# Nanobody variants against a RelE/ParE family toxin

The starting design is a nanobody (VHH) that sits on a mostly helical face of its target, a bacterial RelE/ParE family toxin from a type II toxin-antitoxin system. Every statement about binding rests on a predicted interface, so structures and outcomes alike are computed, not measured.

Target sequence: MKRVTFHEDADAELIEAARYYEARTPSLGLALLLDIEDAVEQIQANPKAFPLVGTEVRHKLLRRFPYSVMYAIEPDRIRVVAVAHQRRRPSYWLHRLT

Starting design: EVQLLESGGGEVQPGGSLRLSCAASGFSISDFLLSWYRQAPGKQREWVSTILHNGYTVYAESVKGRFTISRDNAKNTLYLQMSSLRAEDTAVYYCAAARKGRPGDVVNGFGPTVYWGQGTLVTVKP

Folding the sequences together gives this model.
């Protein structure tokens, strides 16, 4: 399976989401991180299983949280370009592909 | 029996370092998401850091750059290396191991199933 890496802004989005939910309810940030981990595992197992957004980026919805893992398949890795809240403007992360 | 046991707490001067350990028994930590929490006197428990199954680490902003979470699956042990300690780091530190909750679990409907340690006290002198 290809290794997974995060764009620095996707990493920041993951950290902020975890902090946000943990402040609401003890262990809720952990639940979000578990859902992200599950999504990444499913992406690694079958990178092309999830829908395209545009031409190069795919997305995997989280089960319990209003976030998507936005990713691109590269020759030697899977690159997560966003941990995107569903209320964010569509394609706000496009500049991260460059 | 499932158990998490923290050790390594103690008194330290500001700017000092400590390494906390959390030994697990009754389950393999490799199957769990592992975290550190802390609770200062009179405050709610707050999240400190998490290490994911793939080794990815996440830190609360207040400790980022000063604390390092790690694990040793062969020793079934979670660690927290703390440096540049400050008075506001004084707390009881707890380790936690989490897995996804299932419908009908006793834990809240939004949270994972979490096992907690009993805590180890860290005191940073004024």
């Amino acid at each position: 399976m290809k290794r997974v890496t995060f764009h620095e802004d996707a990493d920041a989005e993951l950290i902020e989401a975890a902090r946000y939910y943990e402040a609401r309810t003890p262990s809720l940030g952990l639940a979000l991180l578990l859902d992200i981990e599950d999504a990444v595992e499913q992406i690694q197992a079958n990178p092309k299983a999830f829908p395209l957004v545009g031409t190069e980026v795919r997305h995997k919805l989280l089960r319990r949280f209003p976030y998507s893992v936005m990713y691109a398949i590269e020759p030697d890795r899977i690159r997560v370009v966003a941990v995107a809240h569903q209320r964010r403007r569509p394609s706000y992360w496009l500049h991260r592909l460059t | 029996e499932v158990q998490l046991l923290e050790s390594g707490g103690g008194e330290v001067q500001p700017g000092g370092s400590l390494r906390l350990s959390c030994a697990a028994s009754g389950f393999s930590i490799s199957d769990f998401l592992l975290s550190w929490y802390r609770q200062a006197p009179g405050k709610q428990r707050e999240w400190v850091s998490t290490i994911l199954h793939n080794g990815y680490t996440v830190y609360a902003e207040s400790v980022k750059g000063r604390f390092t979470i790690s694990r040793d699956n062969a020793k079934n042990t979670l660690y927290l290396q703390m440096s540049s300690l400050r008075a506001e780091d004084t707390a009881v530190y707890y380790c936690a191991a989490a897995r996804k909750g299932r419908p009908g679990d006793v834990v809240n409907g939004f949270g994972p199933t979490v096992y907690w340690g009993q805590g180890t006290l860290v005191t940073v002198k004024p």

Numbering runs sequentially along each chain and follows no antibody scheme. In the binder's CDR1, Leu33 rests on target Leu33 and Leu34. In CDR2, Thr50 meets target Leu33, His53 hydrogen-bonds to target Glu37, Tyr56 lies against target Phe6 and hydrogen-bonds to Asp11, and Val58 covers target Leu14 and Ile15. In CDR3, Lys100 forms a salt bridge with target Asp38, while Phe110, Pro112 and Val114 spread over target Leu28, Leu30, Ala31 and Leu34. Framework Tyr37 touches target Glu22 and Leu30. Each mutant is built on the running best and compared with it.

Mutant 1. Y56H, in CDR2, is predicted to be helpful and becomes the running best. Histidine does what tyrosine does, lying against target Phe6 and hydrogen-bonding to target Asp11. The smaller ring may fit that arrangement more comfortably, but the contacts themselves do not explain the gain.

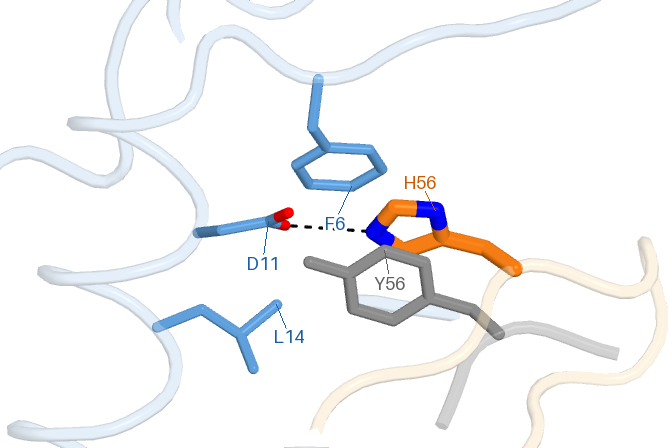
Y56H beside target Phe6, Asp11 and Leu14, with the old side chain in gray, the new one in orange and target residues in blue. The close-ups each come from a single predicted structure, whose polar contacts are dashed; the description keeps to bonds found in a majority of the models.

Mutant 2. With V114Q, in CDR3, the modelled interaction gets weaker. Glutamine keeps valine's contact with target Leu30 and adds a hydrogen bond to target Ser27, so no lost contact accounts for the result. Possibly the new bond does not repay the cost of holding a long, flexible side chain in place. Val114 stays.

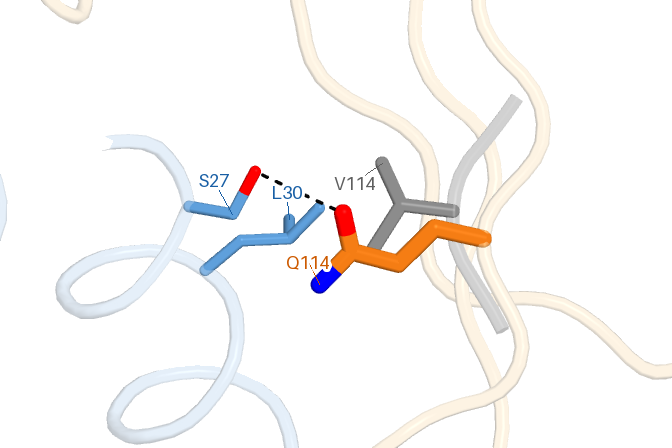
V114Q with target Ser27 and Leu30.

Mutant 3. S35D, in CDR1, is expected to hurt and is not kept. Serine only grazes target Leu30, and aspartate does little more, brushing target Leu30 and Leu33. Binder Tyr37 also loses its contact with target Glu22. A likely cause is the placement of a negative charge beside leucines, which cannot make up for the water it sheds.

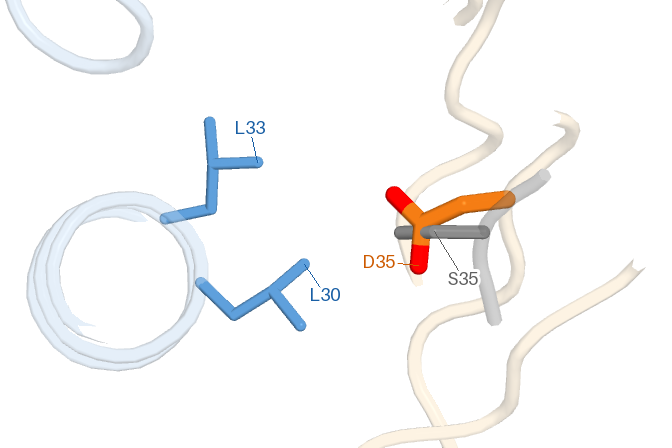
S35D near target Leu30 and Leu33.

Mutant 4. V58L, in CDR2, is predicted to stabilize the complex. Leucine still covers target Leu14 and Ile15 and now reaches Asp11 on the same helix. Its extra carbon probably lets it fill this site more fully while remaining nonpolar. Leu58 joins His56 in the running best.

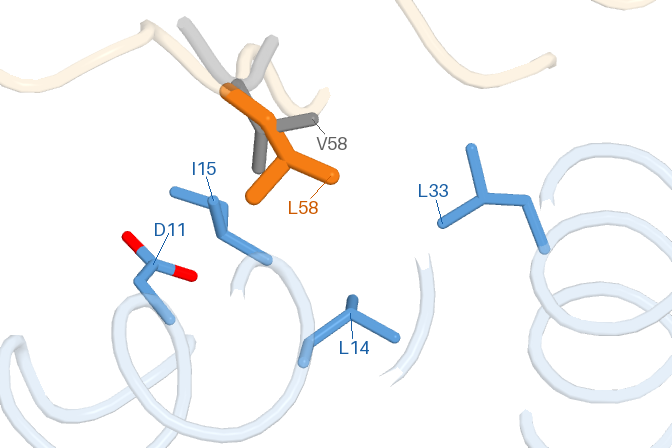
V58L with target Asp11, Leu14, Ile15 and Leu33.

Mutant 5. The CDR1 replacement L33V is predicted to be harmful. In the running best, binder Leu33 spans target Leu33, Leu34 and Glu37. The shorter valine holds Leu34 and Glu37 but no longer reaches target Leu33. That lost hydrophobic contact seems to outweigh a new hydrogen bond from binder His53 to target Glu41, and leucine is retained.

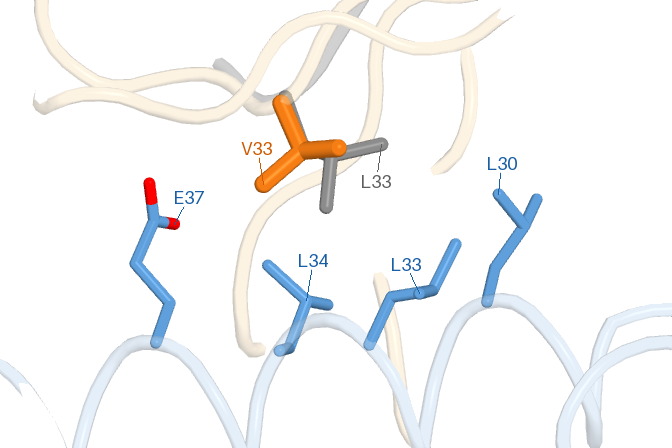
Binder L33V among target Leu30, Leu33, Leu34 and Glu37.

Mutant 6. L33K, at the same position, is predicted to destabilize the complex severely and is dropped. The mutant cannot be placed reliably on the target, so there are no new contacts to examine. Lysine could in principle pair with target Glu37, but the leucine it replaces also lies on target Leu33 and Leu34, where burying a charge is probably very costly.

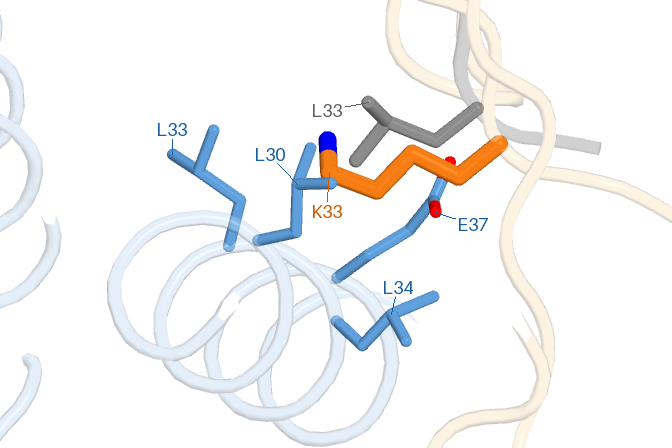
Binder L33K with target Leu30, Leu33, Leu34 and Glu37.

Mutant 7. With H53K, in CDR2, the modelled interaction gets stronger. Lysine gives up histidine's side-chain hydrogen bond to target Glu37, keeps the backbone hydrogen bond and the packing there, and forms a salt bridge with target Glu41. Elsewhere, binder Lys100 gains a salt bridge with target Asp35, and binder Thr50 leaves target Leu33. A long, positive side chain appears well matched to this acidic stretch of helix. Lys53 is carried forward.

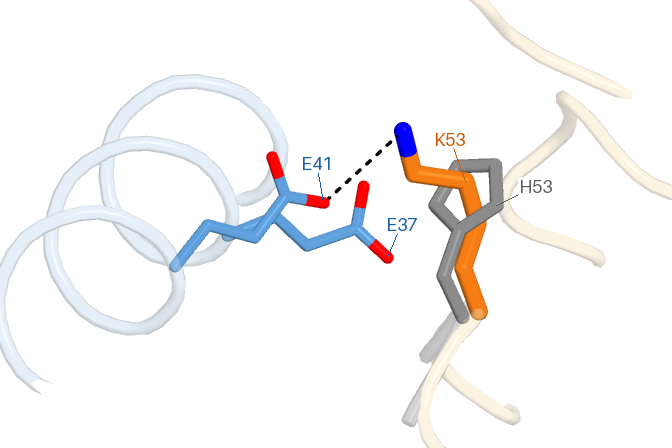
H53K beside target Glu37 and Glu41.

Mutant 8. H56Y, which restores the starting tyrosine, is expected to hurt. Either ring contacts target Phe6 and hydrogen-bonds to Asp11, so the differences lie elsewhere. Binder Thr50 regains target Leu33, but binder Leu33 loses target Glu37, Leu58 loses target Asp11, and Lys100 loses its bridge to target Asp35. The larger ring may shift how the whole binder sits. His56 stays, in agreement with mutant 1.

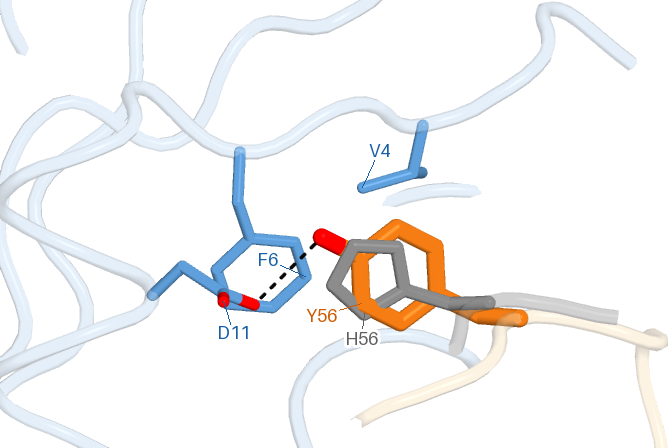
H56Y with target Val4, Phe6 and Asp11.

Mutant 9. L52F in CDR2 and P112I in CDR3 are together predicted to be helpful, and both enter the running best. Phe52 keeps leucine's contact with target Glu37 and adds target Leu33. Ile112 keeps proline's contacts with target Ala31 and Leu34 and trades Ser27 for Leu30. Binder Phe110 picks up target Thr25 and Ser27, while binder Leu33 lets go of target Glu37. Both replacements bring nonpolar surface to the leucine-rich helix, which plausibly explains the gain, but neither can be credited separately.

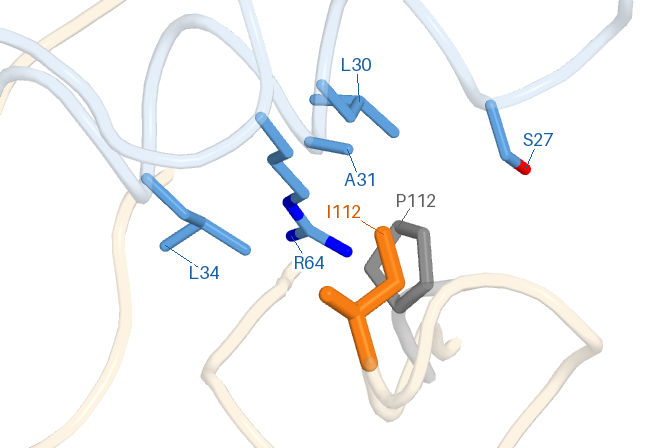
P112I among target Ser27, Leu30, Ala31, Leu34 and Arg64.

Mutant 10. Pairing H56Y with the CDR3 replacement R99I is predicted to destabilize the complex, and neither is kept. Position 99 only skims target Leu34, whether arginine or isoleucine. Tyr56 keeps histidine's contacts, but binder Leu58 again loses target Asp11. Binder Phe110 moves from target Thr25 and Ser27 to Arg64 and Phe65, and binder Ala98 gains target Leu34. Given mutant 8, tyrosine is the likelier cause, though the effect of R99I alone is unknown.

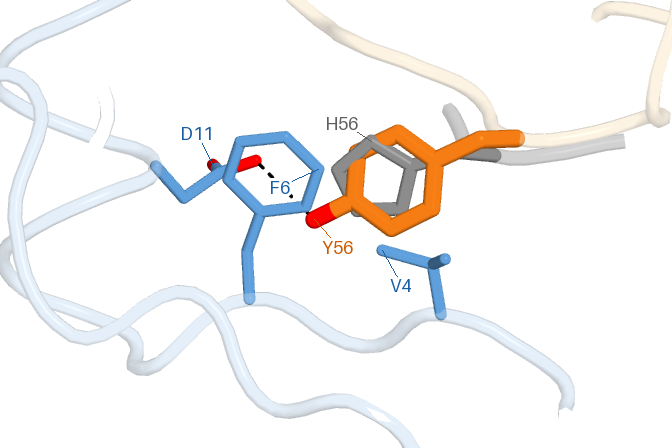
H56Y beside target Val4, Phe6 and Asp11.

Mutant 11. L33Y in CDR1 with N54W in CDR2 is predicted to be harmless, but brings no gain. Tyr33 keeps target Leu33 and Leu34 and adds Leu30. Where Asn54 hardly reaches target Val40, tryptophan lies against target Phe6, Glu37 and Val40 and hydrogen-bonds to the backbone of Val4. Binder Asn108 also gains a hydrogen bond to target Ser27. Against this, binder Phe110 loses a backbone hydrogen bond to target Arg64, Lys100 comes near that arginine's positive charge, and Val114 leaves target Leu30. Gains and losses may cancel, and the running best is unchanged.

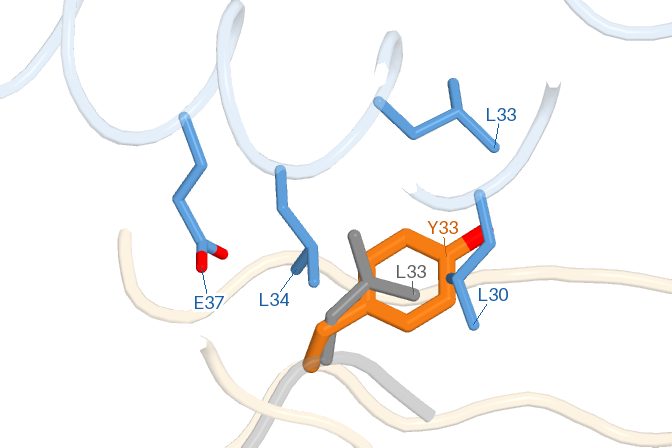
Binder L33Y with target Leu30, Leu33, Leu34 and Glu37.

Mutant 12. K100R, in CDR3, leaves the modelled interaction about as strong as before. Lysine rests on target Leu34 and Asp35 and forms salt bridges with Asp35 and Asp38. Arginine keeps only the bridge to Asp35 and sits close to the like charge of target Arg64. A positive charge paired with Asp35 may be enough here, despite the lost contacts. Lys100 remains.

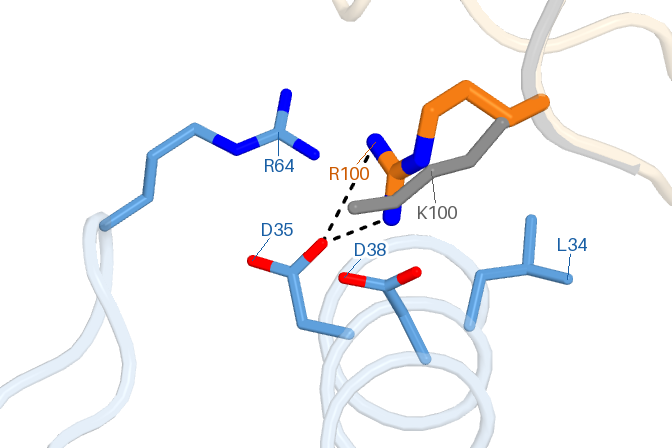
K100R among target Leu34, Asp35, Asp38 and Arg64.

Mutant 13. V114N is expected neither to help nor to hurt, and valine stays. Asparagine largely withdraws from target Leu30. Binder Asn108 gains a hydrogen bond to target Ser27, while binder Phe110 loses its backbone bond to target Arg64 and Lys100 approaches that residue. Polarity alone therefore seems not to explain the glutamine result in mutant 2. Position 114 may also matter less now that binder Ile112 covers target Leu30.

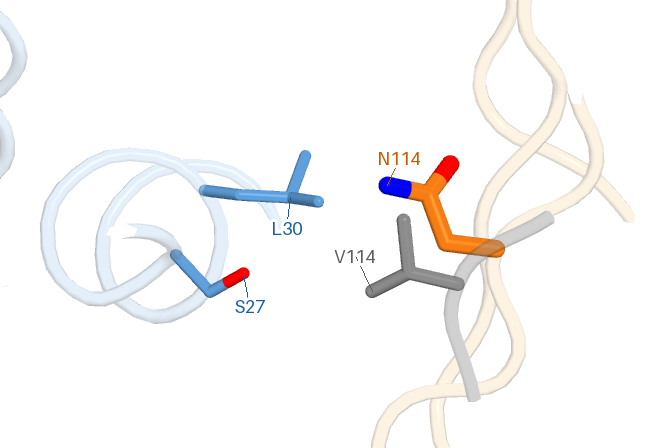
V114N near target Ser27 and Leu30.

Mutant 14. Y59F, in CDR2, is predicted to be harmless, with no advantage that would carry it forward. Both rings make only glancing contact with target Ile15, and nothing else at the interface changes. The tyrosine hydroxyl appears to contribute little.

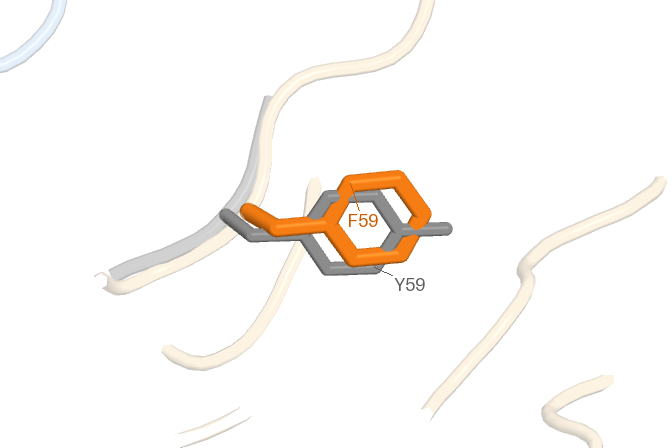
Y59F, with no target residue close enough to be drawn.

Mutant 15. With L58E in CDR2 and A98V in CDR3, the modelled interaction gets weaker, and both are dropped. Glutamate still lies on target Asp11, Leu14 and Ile15, but brings a negative charge next to the aspartate. Val98 adds target Leu34 to alanine's contact with Leu30, and binder Asn108 gains a hydrogen bond to target Ser27. Charge repulsion at a largely nonpolar site makes Glu58 the more plausible cause, although the pair does not isolate it.

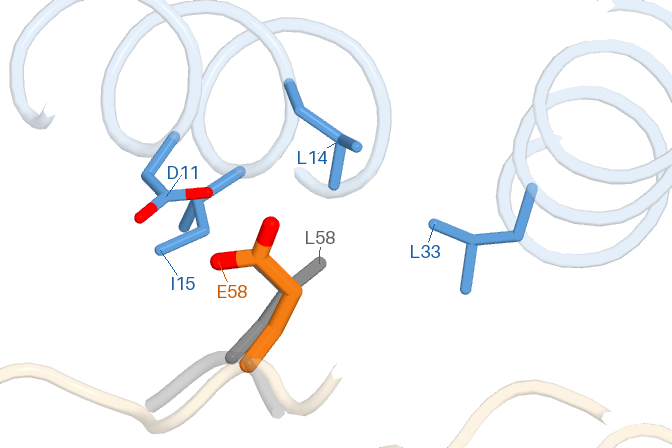
L58E with target Asp11, Leu14, Ile15 and Leu33.

Mutant 16. A98M is predicted to leave the stability of the complex about the same. Methionine, for all its length, contacts target Leu30 just as alanine does. Around it, binder Leu33 regains target Glu37, Phe52 shifts from target Leu33 to Ile36, and Val114 leaves target Leu30. Target Arg64 loses its hydrogen bond with binder Phe110 and lies close to binder Lys100. The interface seems to absorb the bulk by rearranging, and Ala98 is retained.

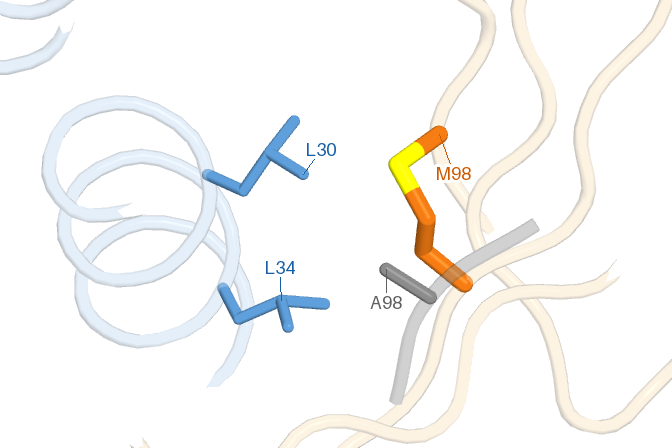
A98M beside target Leu30 and Leu34.

Mutant 17. H56N and L58M, both in CDR2, are together predicted to be very harmful. Asparagine loses histidine's contact with target Phe6 and its hydrogen bond to Asp11, and merely brushes target Val4. Methionine holds target Leu14 but not Asp11 or Ile15. Binder Tyr37 gains target Glu22 and Leu30, and binder Lys100 nears the like charge of target Arg63. Much of the hold on the target's N-terminal region is gone, which probably explains the large drop, though each replacement's share is unknown. Neither is kept.

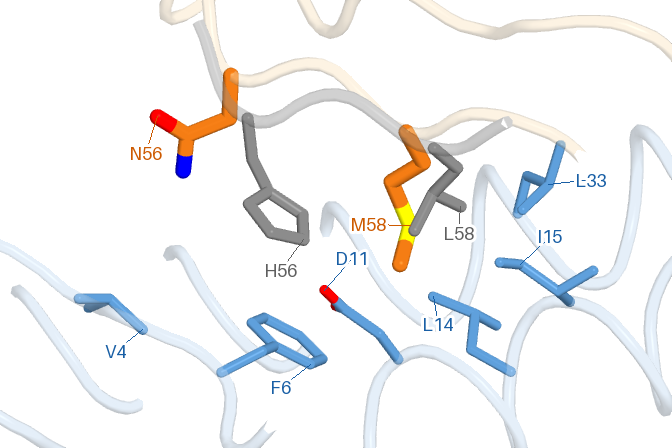
H56N and L58M with target Val4, Phe6, Asp11, Leu14 and Ile15.

Mutant 18. The neighboring replacements L58F and Y59V are expected to hurt, so the running best stands. Phe58 keeps all of leucine's partners and adds target Phe6, while Val59, like tyrosine, scarcely meets target Ile15. Binder Phe52 loses target Leu33. The ring at 58 may crowd the site, or valine may support the loop less well, but the contacts do not settle the matter.

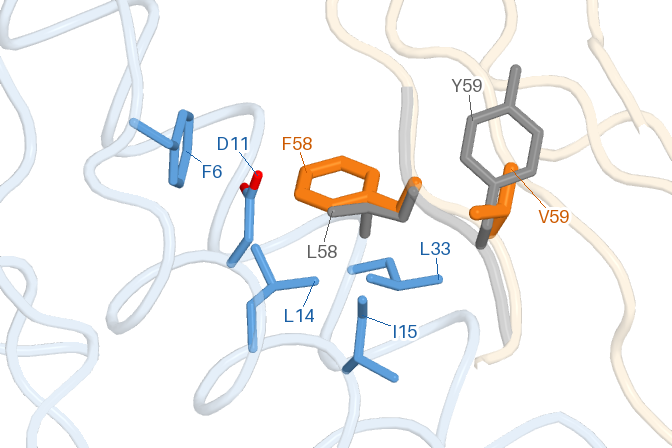
L58F and Y59V with target Phe6, Asp11, Leu14, Ile15 and Leu33.

Mutant 19. With L33M, the modelled interaction is essentially unchanged. Methionine covers target Leu33 and Leu34 as leucine does, and binder Phe52 slides from target Leu33 to Ile36. This fits the idea that the position needs an uncharged side chain long enough to reach both target leucines. The binder keeps Leu33.

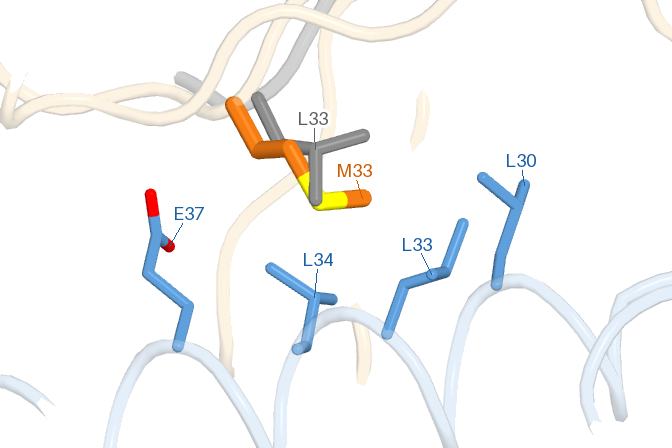
Binder L33M among target Leu30, Leu33, Leu34 and Glu37.

The overall best is mutant 9, which carries L52F, H53K, Y56H, V58L and P112I. Its modelled interaction is far stronger than that of the starting design, and its interface is predicted with confidence.

Final design: EVQLLESGGGEVQPGGSLRLSCAASGFSISDFLLSWYRQAPGKQREWVSTIFKNGHTLYAESVKGRFTISRDNAKNTLYLQMSSLRAEDTAVYYCAAARKGRPGDVVNGFGITVYWGQGTLVTVKP

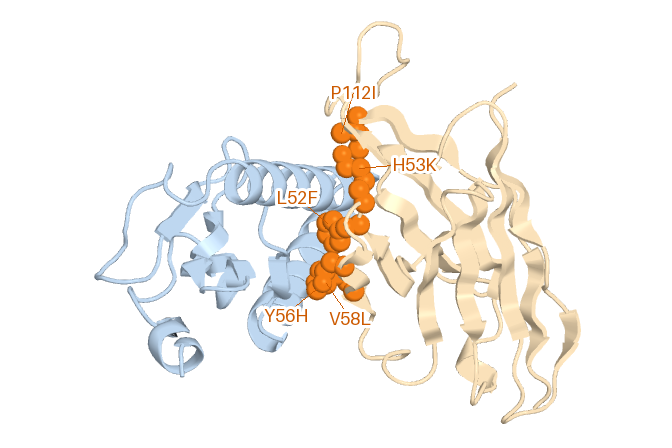
The whole final complex, with the target in pale blue, the binder in pale orange and the side chains that differ from the start as orange spheres.

Against this target, the predictions favor hydrophobic cover for the helix bearing Leu30, Ala31, Leu33 and Leu34. Leucine or methionine serves at binder position 33, and Phe52 and Ile112 are favored as a pair, with Thr50, Ala98 and Val114 filling in around them. Binder Phe110 extends the interface to target Thr25, Ser27, Leu28 and Arg64. Along the acidic part of the helix, the predictions favor long, positive side chains: lysine at 53 for target Glu41, and lysine or arginine at 100 for target Asp35. At the target's N-terminal region they favor histidine at 56, against Phe6 and Asp11, and leucine at 58, over Asp11, Leu14 and Ile15, with framework Trp47 resting on target Ile15 and Arg19.

The predictions disfavor charge beside the target's leucines, as with lysine at binder position 33 or aspartate at 35, and also valine at 33, tyrosine at 56 and glutamine at 114. Every paired change that removes Leu58 is predicted to be harmful, most of all when His56 goes with it. Added bulk or an extra hydrogen bond does not by itself make the modelled interaction stronger, so a replacement is best judged by what happens across the whole interface.